Changing a minibinder against Selenomonas single-stranded DNA-binding protein

Target, single-stranded DNA-binding protein from Selenomonas: MNVVSLSGRVAQEIKLYKTSNDNHVITINLAVKSDYFKEGEEPKTEFIPVTVWGKLAENCAAHLVKGQLIEIEGRLQRRSYEKDGERCYVTDAIAEKVHFLSKPARKEEASDDKGSKKSKAKKSA

Starting binder: GLEEMREDEQRVMGIVVVFATQPGKFTAKDMRLAIRLYPRIRRAARARGRPQEAEELLDEMRNIMKMNGVPESRAERFVNLLKAN

Predicted complex (target, then binder):
């Protein structure tokens, strides 16, 4: 089983990219607060890059904003490359599901619904 | 929100993500396309009177590569190849 679940806020604007093979991709810089902190101090924030591919990437780019609280479910991917004859290893988080939780700012939404419910900010009771 | 990017910029950044996160899938074709696209982007930015936008795109590439664990020297070599054309 290879599963990761992360909750955090989108730290930077989301821009939709496209590969040479027309596959869409985004990188989310996810600000995750550490469970470790001293009383009276702010929890430390870790910035974890999350890669999203394909249609999910298009949907995320269309709806996510900087500061958006999200939860991702996905997998860890280990990759490597050579640098000066040595093998270097990196672990990536690849999102398979993205849940939109709250937005940093709200704007009154028109009653005409054109998008997914997750793009509407949490202003409904 | 949706960030609107110009087609060439969107494409070259996608190539950078493959370079940074999927090095085994990065091909000579990808590199050739990036080398063709970046000078075109640079010329268009200059024609708009905004040459700094091309430099900002290079910084975005560096940030993406750094975020994804690409060593600075390797990221610089990639960027220098684009700038040289």
């Amino acid at each position: 089983m290879n599963v990761v679940s992360l909750s955090g806020r989108v730290a930077q604007e989301i821009k939709l990219y496209k590969t040479s093979n027309d596959n869409h991709v985004i990188t989310i810089n996810l600000a995750v607060k550490s469970d470790y902190f001293k009383e009276g101090e702010e929890p430390k924030t870790e910035f974890i890059p999350v890669t999203v591919w394909g249609k999910l990437a298009e949907n995320c780019a269309a709806h996510l904003v900087k500061g958006q609280l999200i939860e991702i479910e996905g997998r860890l991917q280990r990759r490597s490359y050579e640098k000066d004859g040595e093998r270097c290893y990196v672990t990536d988080a690849i999102a398979e599901k993205v849940h939109f939780l709250s937005k940093p700012a709200r704007k009154e939404e028109a009653s005409d619904d054109k998008g997914s419910k997750k793009s509407k900010a949490k202003k409904s009771a | 929100g949706l960030e609107e990017m110009r087609e060439d910029e969107q494409r070259v950044m996608g190539i950078v993500v493959v370079f940074a996160t999927q090095p085994g899938k990065f091909t000579a074709k990808d590199m050739r396309l990036a080398i063709r696209l970046y000078p075109r982007i640079r010329r268009a930015a200059r024609a708009r009177g905004r040459p700094q936008e091309a430099e900002e795109l290079l910084d975005e590439m560096r940030n993406i590569m750094k975020m994804n664990g690409v060593p600075e020297s390797r990221a610089e070599r990639f960027v220098n190849l684009l700038k040289a054309n």

All structures and effects of sequence changes here are computed predictions, not measurements.

1. Q: Is G1→M/G14→W predicted to improve or spoil binding? A: To spoil it badly. The model cannot place this mutant reliably. In the starting design, binder G1 grazes target A61 and A62, while G14, in helix 1, lies beside target Y17, K18 and T19. Tryptophan may be too bulky there, though either change could be responsible.

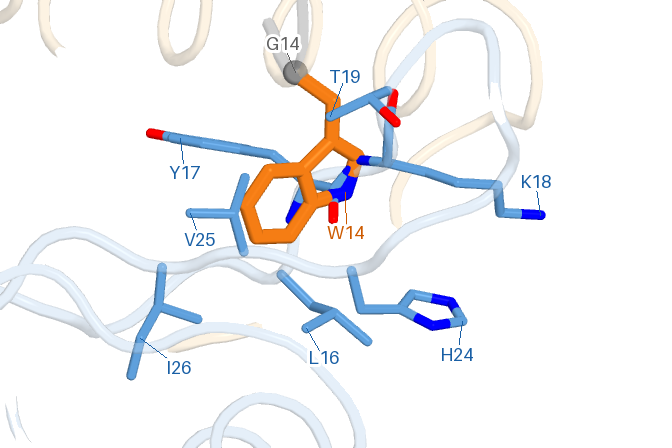
G14→W overlaid on the earlier pose near target Y17, K18 and T19, with the old side chain gray, the new orange and target residues blue. Throughout, dashed lines are the polar contacts of just the one model drawn; the text follows the consensus of the predictions, so the two can differ.

2. Q: Tighter or looser predicted binding after I15→F/V18→H? A: Much looser, with no dependable pose. In the current lead's helix 1, I15 skims target K18 and S20, and V18 rests against target T19. Larger rings may fit poorly there.

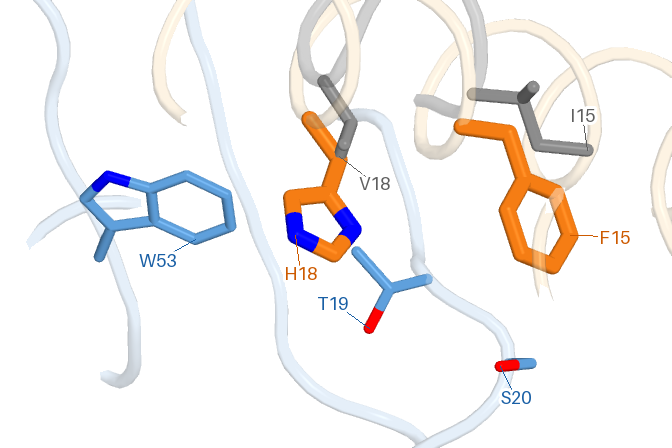
I15→F/V18→H with target T19, S20 and W53.

3. Q: Should I expect G69→F/P71→L to leave binding intact, or change it? A: Expect a large change for the worse, and an uncertain pose. Binder G69 had a backbone hydrogen bond to target Y81, and P71 lay against target Y81 and K83. Glycine and proline may give this loop a shape it needs.

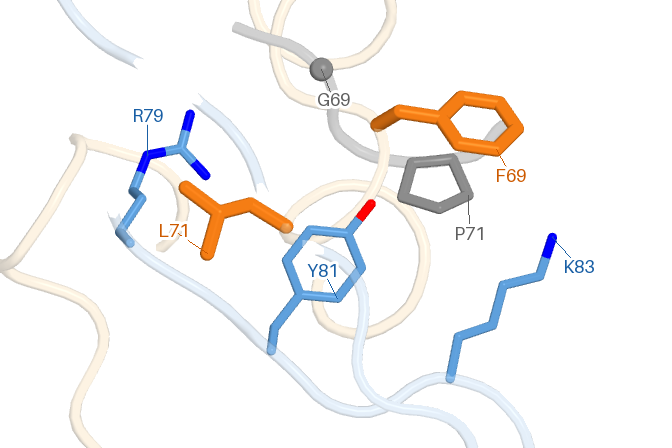
G69→F/P71→L overlaid on the earlier pose near target R79, Y81 and K83.

4. Q: True or false: Q22→Y/P71→A would cost predicted binding. A: True, a great deal, and no convincing complex emerges. In the current lead, loop residue Q22 leans on target W53. Both mutants replacing binder P71 fare badly, but neither isolates it.

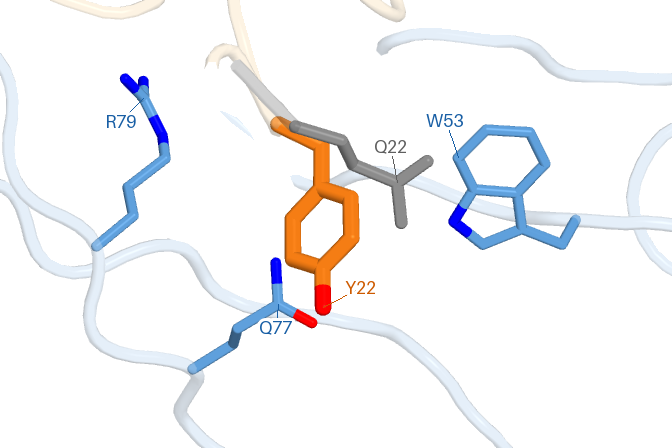
Q22→Y with target W53, Q77 and R79.

5. Q: Does G14→E tend to improve or spoil modelled binding? A: It spoils it severely, leaving no trustworthy pose. This lone change suggests that glycine lets helix 1 sit close to target Y17, K18 and T19, with little room for a side chain.

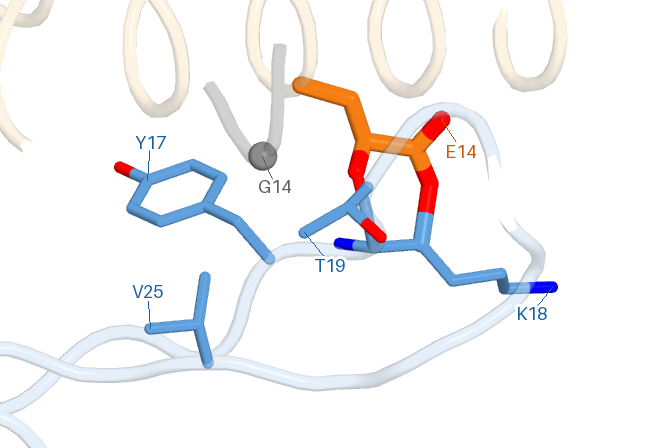
G14→E with target Y17, K18, T19 and V25.

6. Q: Is predicted binding tighter or looser after M5→L/V17→I? A: Looser. Binder M5, in a loop, rests on target K15 and Y17, whereas leucine finds no lasting contact. Isoleucine in helix 1 keeps valine's contacts with target Y17 and V25. Losing methionine's packing is a plausible but unproven cause.

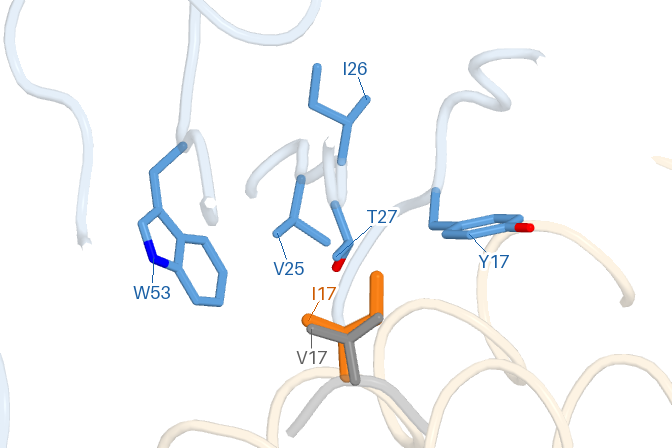
V17→I with target Y17, V25, T27 and W53.

7. Q: Should I expect M13→W/D30→Y to preserve binding, or alter it? A: Expect it to become far worse, with no reliable placement. Binder M13, in helix 1, had nestled against target Y17, and D30, in helix 2, had hydrogen-bonded to target S20. Either large ring could disturb that fit.

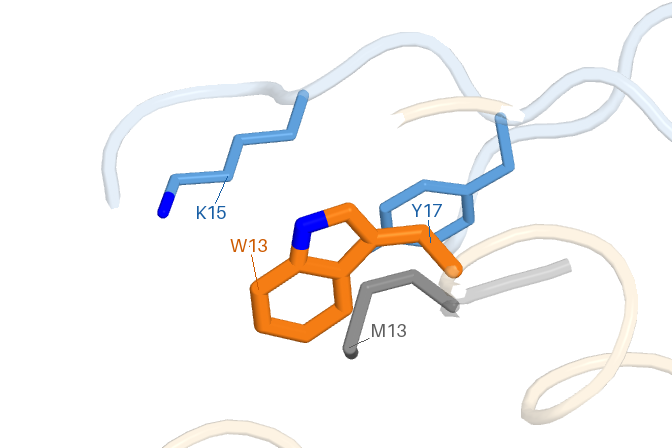
M13→W with target K15 and Y17.

8. Q: True or false: R11→T/N68→P would weaken modelled binding. A: True, sharply, and the pose is unresolved. In the current lead, R11 lies against the like-charged target K18, hydrogen-bonds to target T19's backbone and forms a salt bridge with target D22. Binder N68 bonds through its backbone to target R79. Threonine lacks arginine's reach and charge, and proline may distort helix 3.

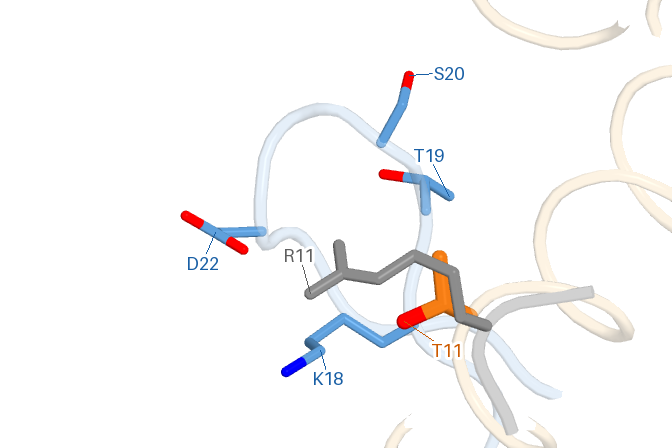
R11→T with target K18, T19, S20 and D22.

9. Q: Is G14→D predicted to help or harm binding? A: To harm it greatly, with no credible pose. Aspartate is shorter than glutamate yet fares similarly, consistent with a cramped space beside target Y17, K18 and T19.

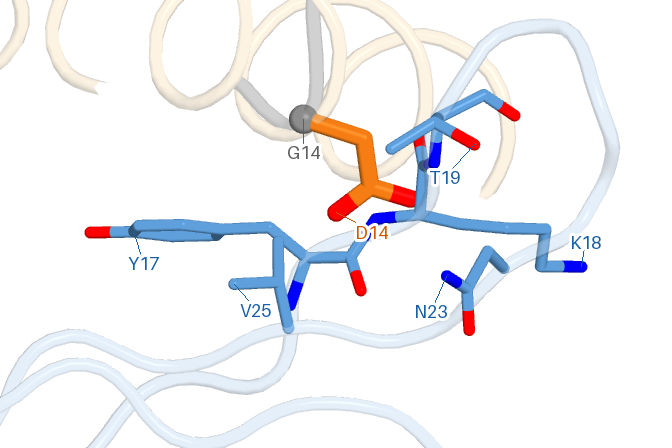
G14→D overlaid on the earlier pose near target Y17, K18 and T19.

10. Q: Tighter or looser predicted binding after G14→L/V70→A? A: Far looser, and the model settles on no pose. Binder loop residue V70 only brushed target Y81, so suspicion falls on position 14. Aromatic, acidic and aliphatic replacements all accompany large losses, pointing to size more than charge.

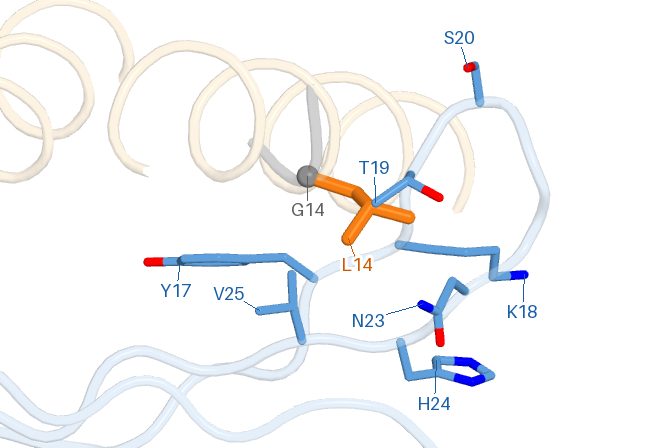
G14→L overlaid on the earlier pose near target Y17, K18, T19 and V25.

11. Q: Should I expect L33→N to leave binding intact, or change it? A: Expect a change for the better. Leucine in helix 2 hardly reaches target S20, whereas asparagine hydrogen-bonds to it, its amide suiting the polar serine. Binder A20 gains a backbone bond to target Y81, and T21 switches its backbone bond from target R79 to Q77. Binder I64 and M67 ease off target Y17 and P49, respectively. This mutant becomes the current lead.

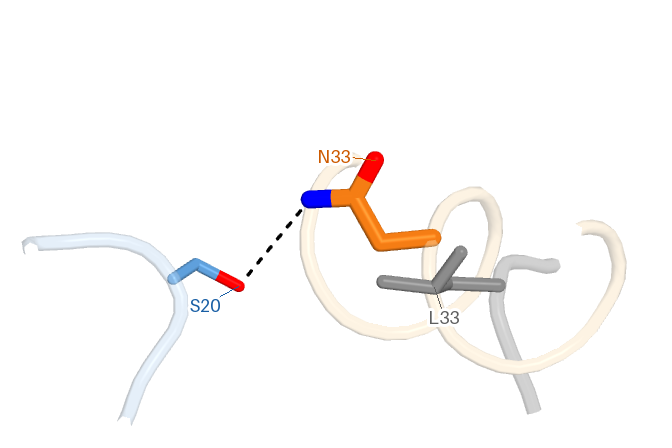
L33→N with target S20.

12. Q: True or false: D30→P would cost predicted binding. A: True, binding is lost to a clear degree. Proline cannot make aspartate's hydrogen bond to target S20. Binder N33 also loses its bond to S20, and V18 leaves target T19, suggesting a wider disturbance.

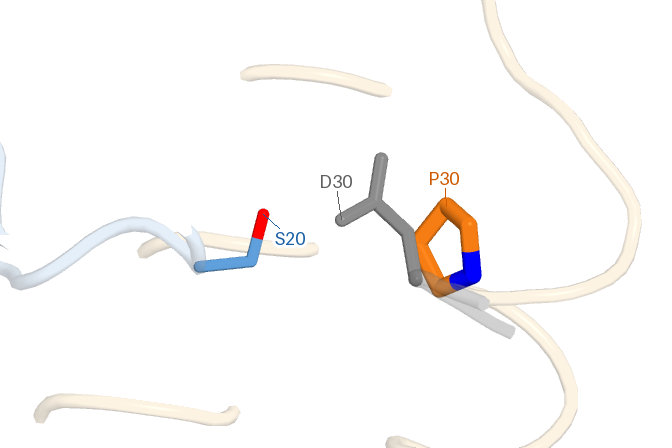
D30→P with target S20.

13. Q: Does I64→N/N68→F tend to improve or spoil modelled binding? A: It improves it greatly. In helix 3, I64 merely grazes target Y17 and T27, while asparagine hydrogen-bonds to both. F68 keeps the backbone bond to target R79 and adds packing against target T27, P49, V50, T51 and D92. Binder V17, T21 and M67 also settle against target W53, T51 and P49, respectively. An amide beside hydroxyls and a ring across the strands both make chemical sense, but their shares cannot be separated. Both changes join N33 in the current lead.

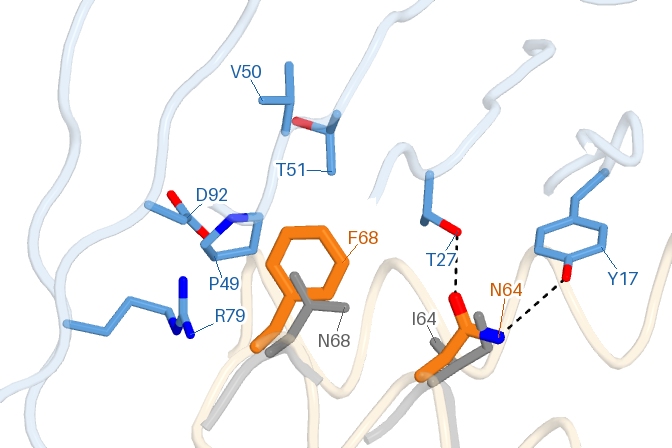
I64→N/N68→F with target Y17, T27, P49, V50, T51, R79 and D92.

14. Q: Tighter or looser predicted binding after P23→F? A: Looser. Binder P23 sits against target R79, but phenylalanine only skims target R79, S80 and Y81. Binder V17 leaves target W53, and D30 and N33 lose target S20, although E60 and V70 gain packing on target Y17 and Y81, respectively. Proline's rigidity probably helps position this loop.

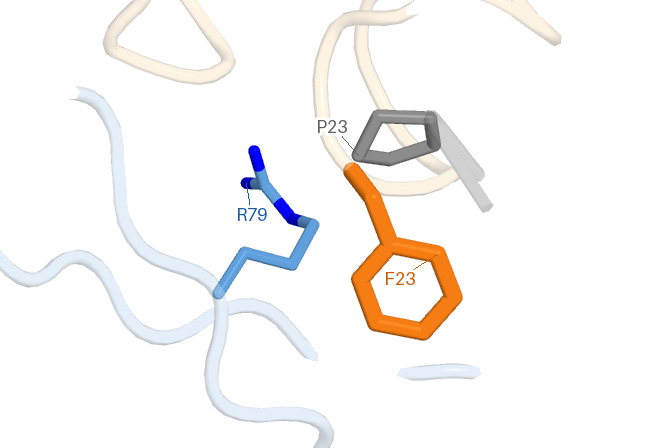
P23→F with target R79.

15. Q: Should I expect R11→K to preserve binding, or alter it? A: Expect it to stay about the same. Lysine keeps the charge but loses the salt bridge to target D22 and scarcely meets target K18. Binder D30 and N33 lose their bonds to target S20, while E60 gains packing on target Y17. These contacts do not explain the unchanged outcome. The current lead keeps R11.

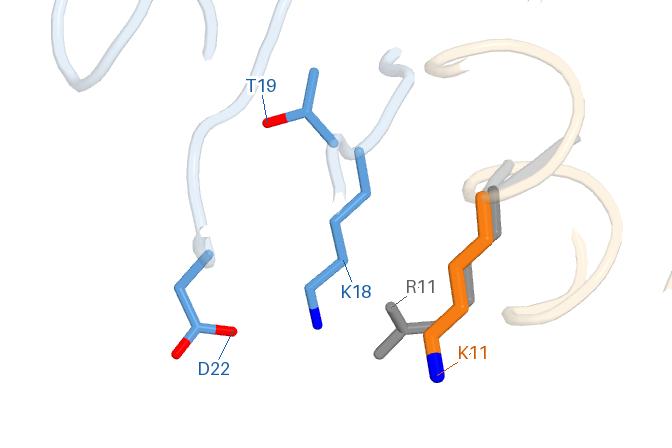
R11→K with target K18, T19 and D22.

16. Q: True or false: E60→P would reduce predicted binding. A: False; binding is roughly retained. Glutamate in helix 3 forms a salt bridge with target K15 and a hydrogen bond with target Y17, while proline holds no stable contact. Those links seem dispensable, perhaps because binder N64 also engages Y17. The current lead keeps E60.

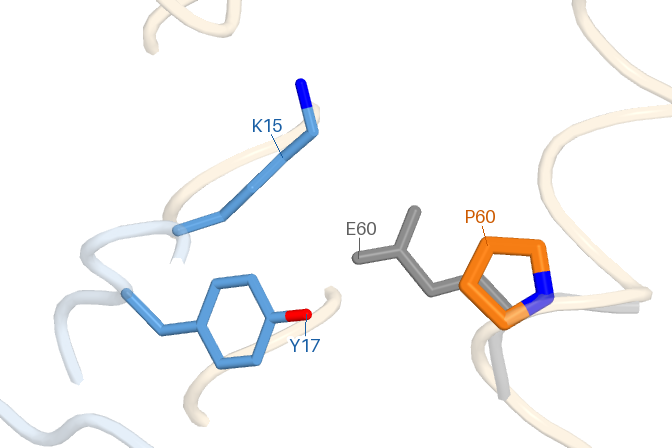
E60→P with target K15 and Y17.

17. Q: Is V18→Y/R74→D predicted to improve or spoil binding? A: To spoil it. Tyrosine gives up valine's packing on target T19 for a glancing touch of target W53. In helix 4, short aspartate loses arginine's contact with target Y81. Binder V17 and Q22 also leave W53, though Q10 gains packing on target Y17. Either change could account for the decline.

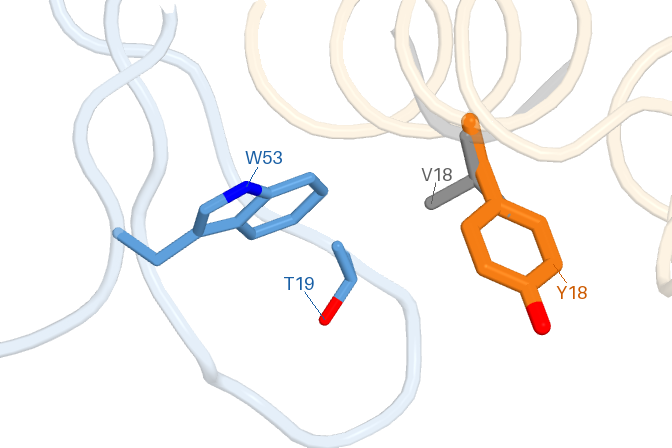
V18→Y with target T19 and W53.

The best design is mutant 13, carrying L33→N/I64→N/N68→F, with a confidently modelled interface and far better predicted binding than the start: GLEEMREDEQRVMGIVVVFATQPGKFTAKDMRNAIRLYPRIRRAARARGRPQEAEELLDEMRNNMKMFGVPESRAERFVNLLKAN

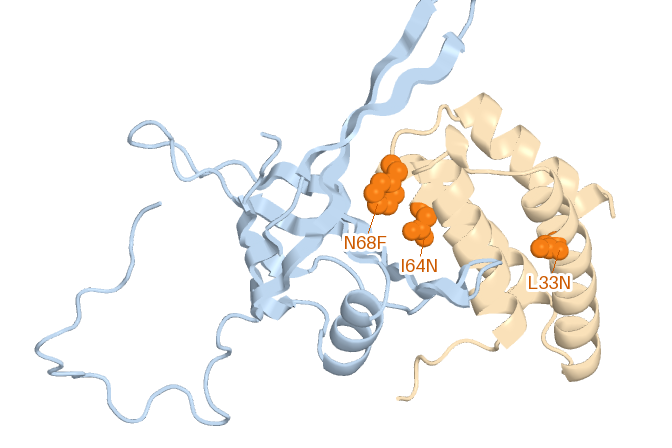
The final complex, with the target pale blue, the binder pale orange and side chains differing from the start as orange spheres.

The predictions favor a binder whose helix 1 lies close along target Y17, K18 and T19, with glycine at 14 and nonpolar M13, V17 and V18 around it, aided by M5. In helix 3, they favor the pairing of an amide at 64, bonding to target Y17 and T27, with an aromatic ring at 68 over target P49, V50 and T51. Short polar side chains at binder 30 and 33 suit target S20, although one mutant loses both bonds without a clear cost. Binder P23 suits target R79, and Q22 and P71 maintain contact with target W53 and Y81, respectively.

The salt bridges from binder R11 and E60 each appear optional. The predictions argue against a side chain at 14, proline at 30 and phenylalanine at 23. Rings at 18 and replacements of P71 also look risky, though they are seen only alongside other changes.